A tryptophan on one of its helices is the landmark of this site on a bacterial MmcQ/YjbR family DNA-binding protein. Nearby are histidine-bearing strands and a stretch rich in arginine and proline. The binder is a 94-residue helical minibinder. Every structure and outcome here is computed, and none is measured.

Target: MTADDFRDLLLDFEGVVEGAHMGHPDFRLQGRIFASLMADGLRANVKLAPEEQAAFVDEAPVTFTPAAGAWGRQGWTAIQLPAAKDSAVRGACVLAWQAALAAPPRKPPRRRTSSARR

Starting binder: MKEEARKFFEELEELLEKVIRGEFTDEDAEKFMFALMFLQDFISGDPDVAELTDIADEMLEEIEDETYEENYEDFQREVRMFRFLLREVRRRNQ

At the start, binder helix 1 lies against target H21, M22 and H24, while helices 2 and 3 gather around target W71. Each mutant is compared with the template, meaning the best design so far.

Relative to the template, E11→P, Q40→M and T67→V make the predicted interaction much weaker. No reliable pose emerges. Binder E11 hydrogen-bonded to target H21, and Q40 to the backbone of target A68, while T67 had no consistent partner. Proline could disrupt helix 1, and methionine lacks glutamine's polar amide, but neither can be blamed alone.

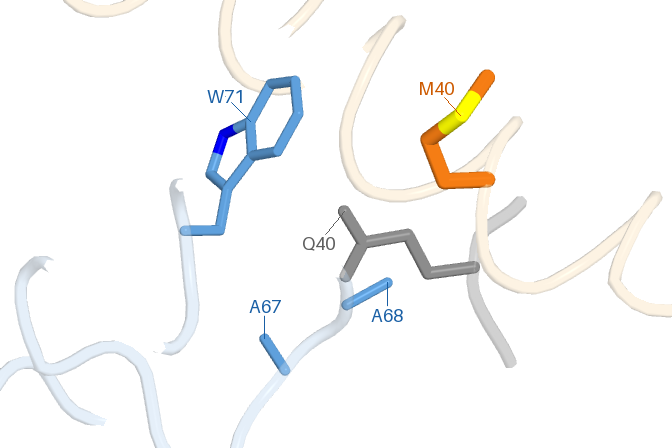
Q40→M beside target A67, A68 and W71, with the old side chain gray, the new one orange and target residues blue. Only one of the repeated predictions is pictured each time, with dashes for its possible hydrogen bonds; the text follows the consensus of the predictions, so the two can differ.

When you put F8→L, L60→V, D65→N and E70→V into the binder, predicted affinity falls sharply. The model cannot place this mutant confidently. F8 rested on target M22 and H24, L60 grazed target W71, and the other two had no regular contact. Smaller side chains at 8 and 60 may leave gaps.

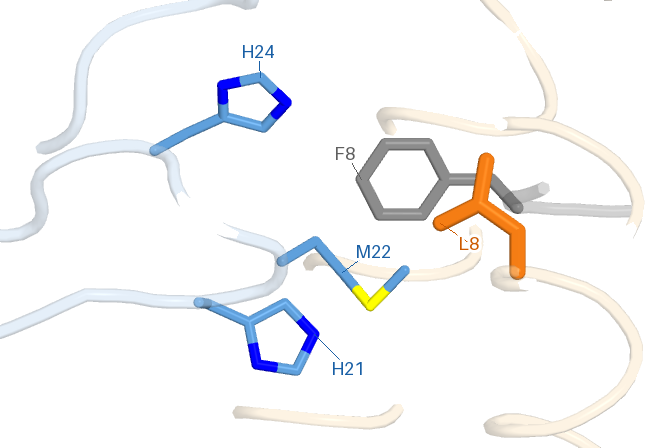
F8→L with target H21, M22 and H24.

E11→F, D41→E and E66→W on the target: a probable impairment. F11 stays against target M22 but cannot make the hydrogen bond to H21. E41 in helix 2 keeps the salt bridge to target R43, while loop residue W66 trades a bridge to target R110 for packing on R112. The pose shifts, and the lost polar pairings plausibly contribute to the decline.

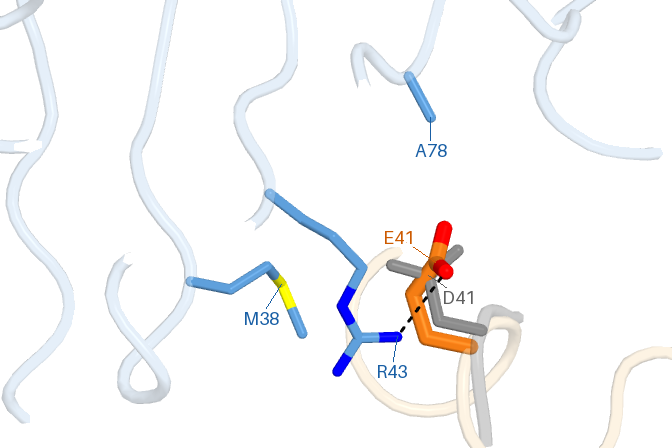
D41→E with target M38, R43 and A78.

From what the model says, E4→I, K7→I and D41→E likely diminish binding greatly. There is no trustworthy pose. In helix 1, E4 hydrogen-bonded to target H24 and K7 leaned on target M22. Since E41 could still reach target R43 in the previous mutant, I suspect the isoleucines, though nothing isolates them.

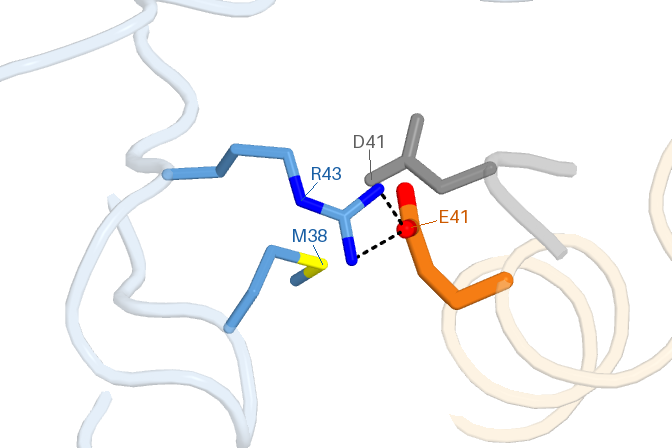
D41→E with target M38 and R43.

The F8→Y mutant's predicted grip is about as tight as before. The ring still sits on target M22, and a hydrogen bond to H24 replaces the packing there. It looks like an even trade, and the template keeps F8.

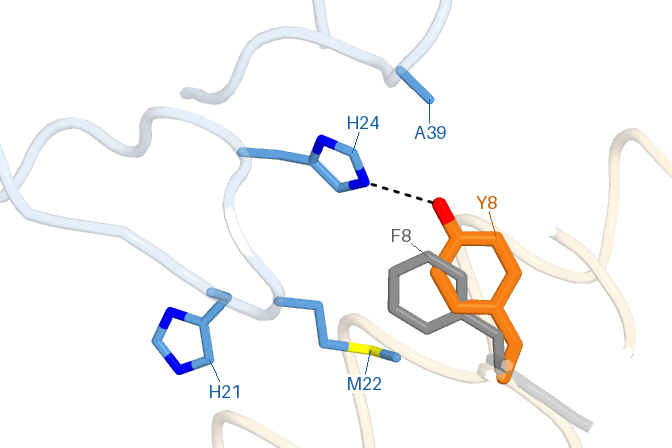
F8→Y with target H21, M22, H24 and A39.

The target is expected to associate less readily with the E4→L, V49→M and E64→D mutant. L4 lies against target H24 without the old hydrogen bond, and M49 in helix 3 only skims target A68, where valine packed. D64 gains a salt bridge to target K107, but binder E30 loses one to target R28. A new ion pair does not guarantee a net gain.

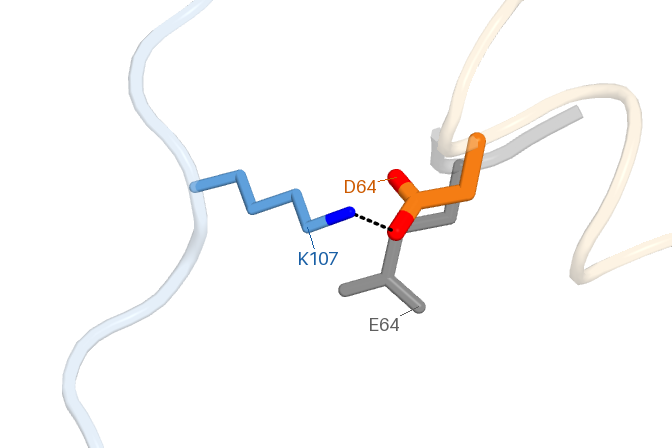
E64→D with target K107.

Compared with the template, M1→L, K7→L, D41→E and D57→E make the modelled interaction far weaker. No convincing complex forms. M1 was marginal, K7 touched target M22, and D41 paired with target R43. D57 in helix 3 hydrogen-bonded to target W71 and Q74. Glutamate keeps the charge but may overshoot those partners, one possible cause among several.

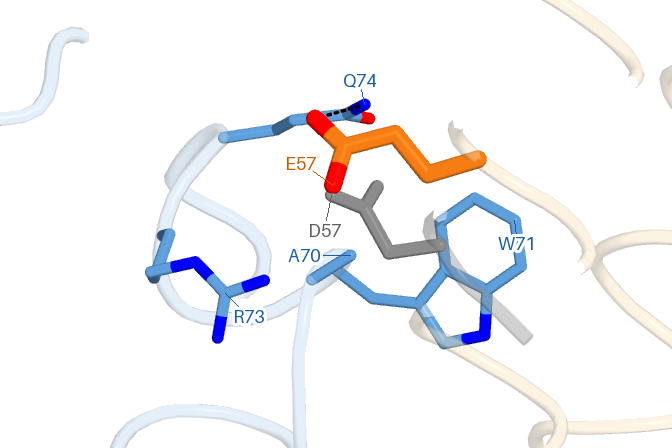
D57→E with target A70, W71, R73 and Q74.

Put D54→V into the binder and predicted affinity falls. This helix 3 aspartate hydrogen-bonded to the backbone of target A70 and formed a salt bridge with R73. Valine can do neither and finds no lasting contact. The pose shifts and binder M37 comes off target N45 and W71, suggesting that D54 helps position the wider interface.

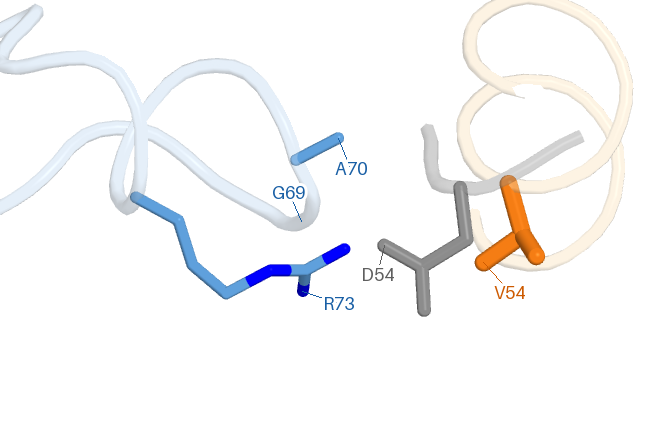
D54→V with target G69, A70 and R73.

D26→N, K31→Y and E64→F together: a probable improvement. In helix 2, N26 settles against target R106, which aspartate only brushed, and Y31 takes over lysine's packing on target H21. F64 in helix 3, where glutamate hardly reached the target, spreads across target R106, K107, P108 and P109. Aromatic rings suit prolines and the aliphatic parts of basic side chains, which may explain the gain.

The pose also moves, with binder E30 leaving target R28 for R32 and the backbone of I33. The credit belongs to the group, and all three swaps enter the template.

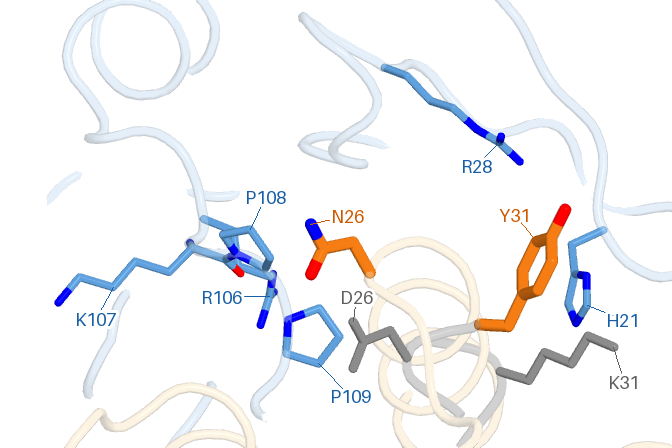
D26→N and K31→Y with target H21, R28 and R106 through P109.

Going by the model, A56→V likely diminishes binding severely. No dependable pose remains. This helix 3 alanine sat directly against target W71, so there is probably no room for a branched side chain. Valine's poorer helix propensity could add to the cost.

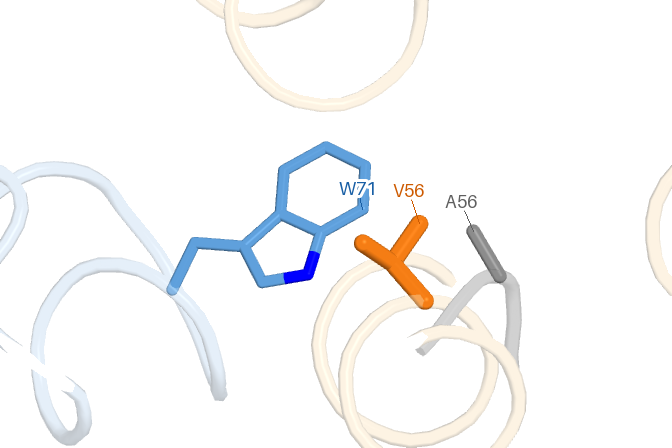
A56→V laid onto the earlier design's pose, with target W71.

With E11→T, N26→V, Q40→N and D57→T, the predicted grip is much looser. The model finds no clear docking arrangement. The original residues met target H21, R106, A68 and W71 respectively, all but N26 through hydrogen bonds. Shorter or branched replacements may miss those partners and strain the helices.

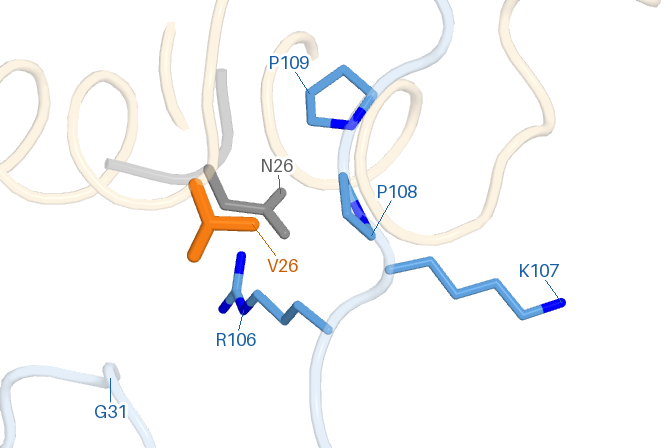
N26→V with target G31 and R106 through P109.

The F34→M mutant is predicted to associate more readily with the target. In the middle of helix 2, phenylalanine touched target H21, H24, I33 and S36. Methionine keeps I33, gives up the others and reaches target W76. Its flexible chain probably fits this hydrophobic spot better than a rigid ring, despite having fewer neighbors. M34 joins the template.

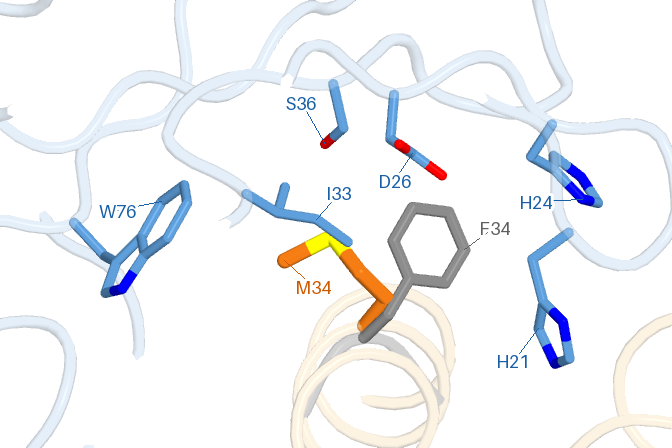
F34→M with target H21, H24, D26, I33, S36 and W76.

Against that template, L36→F, E66→S, Y68→F and F75→W make the computed interaction much weaker. The pose becomes uncertain. L36 in helix 2 lay on target W71, and E66 grazed target K107 and R110. In helix 4, Y68 had a backbone hydrogen bond with target R110, and F75 rested on target R112. Crowding W71 is a plausible cause, but it is not tested separately.

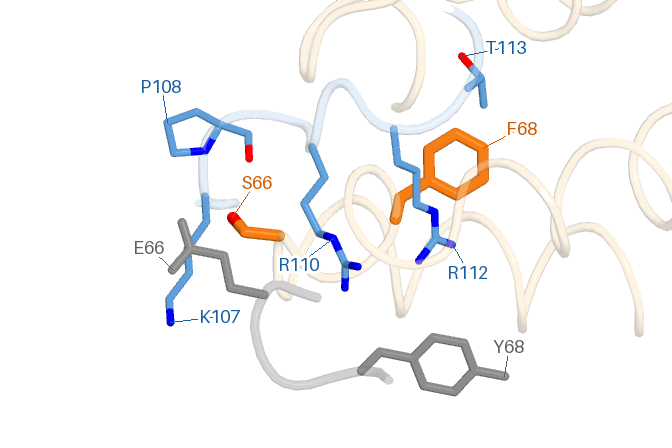
E66→S and Y68→F laid onto the earlier design's pose, with target K107, P108, R110, R112 and T113.

When you introduce F38→Y, E61→K, D65→N and F75→L, predicted affinity rises. Y38 in helix 2 preserves the packing on target H24 and M38 and adds a hydrogen bond to target S36. K61 remains without a steady partner, N65 still just skims target R110, and L75 lets go of target R112. The tyrosine hydroxyl is the likeliest explanation, although unproven, and all four swaps carry forward.

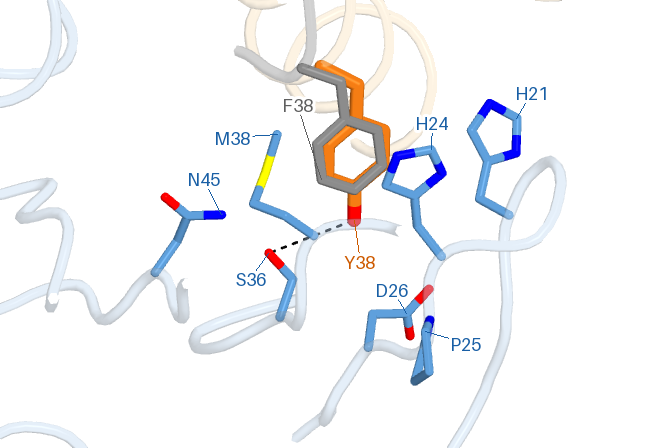
F38→Y with target H21, H24, P25, D26, S36, M38 and N45.

E4→R, A29→K, V49→L and D54→S on the target: probably a large impairment. The model settles on no credible pose. E4 and V49 were peripheral, but A29 in helix 2 sat against target R106, where lysine adds bulk and like charge. Serine also cannot replace D54's salt bridge to target R73, echoing the valine result.

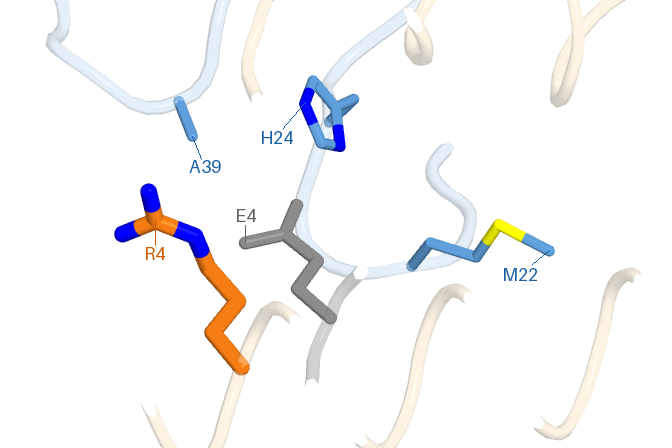
E4→R with target M22, H24 and A39.

The model suggests that N26→Q, T53→I and D57→F greatly diminish binding. Q26 still touches target R106 but loses the hydrogen bond to its backbone. I53 in helix 3 stays on target W71 but cannot bond to the A70 backbone. F57 leaves target W71 and merely packs against Q74, where aspartate hydrogen-bonded. These positions seem to need well-placed polar groups as well as contact.

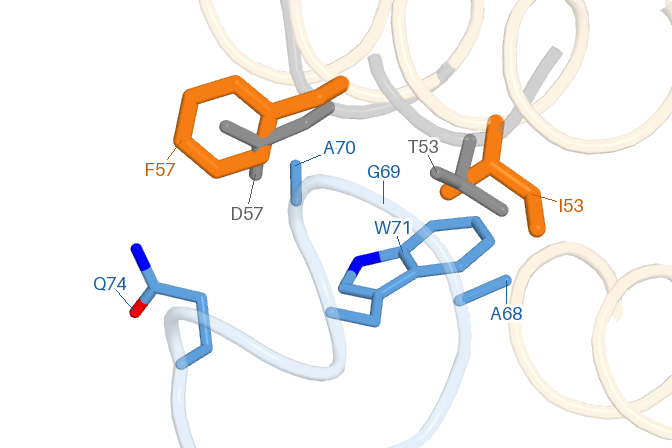
D57→F and T53→I with target A68 through W71 and Q74.

The best design carries D26→N, K31→Y, F34→M, F38→Y, E61→K, E64→F, D65→N and F75→L. It is predicted to bind far better than the start, with a confidently modelled interface.

Final binder: MKEEARKFFEELEELLEKVIRGEFTNEDAEYFMMALMYLQDFISGDPDVAELTDIADEMLKEIFNETYEENYEDLQREVRMFRFLLREVRRRNQ

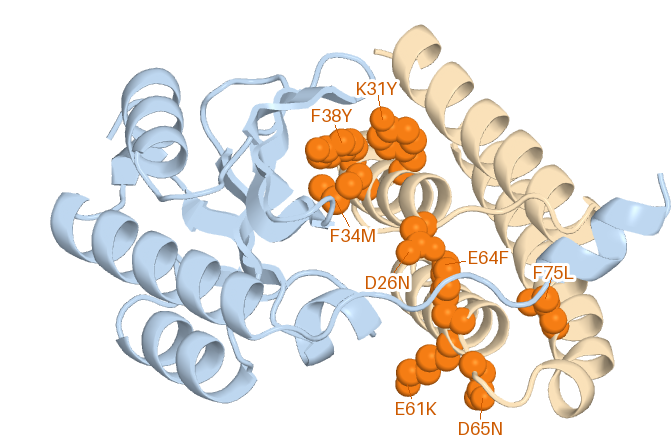
The whole final complex, with the target pale blue, the binder pale orange and side chains that differ from the start as orange spheres.

The predictions favor a snug hydrophobic cradle for target W71 and W76, built from binder M33, M34, L36, M37 and a small A56. Around it they favor short polar side chains: T53 and D54 for the target A70 backbone, D54 for R73, D57 for Q74 and D41 for R43. Binder E30 pairs with target R32 and R106, and N26 bonds to the R106 backbone.

Further out, the favored designs place aromatics at binder 31 against target H21, at 38 beside S36 and at 64 along the prolines. On helix 1, position 8 takes phenylalanine or tyrosine against target M22, and E11 bonds to H21. The single swaps give the firmest guidance: prefer methionine to phenylalanine at 34, avoid a branched side chain at 56 and keep the aspartate at 54. The grouped swaps also caution against trading hydrogen-bonding residues for hydrophobic ones.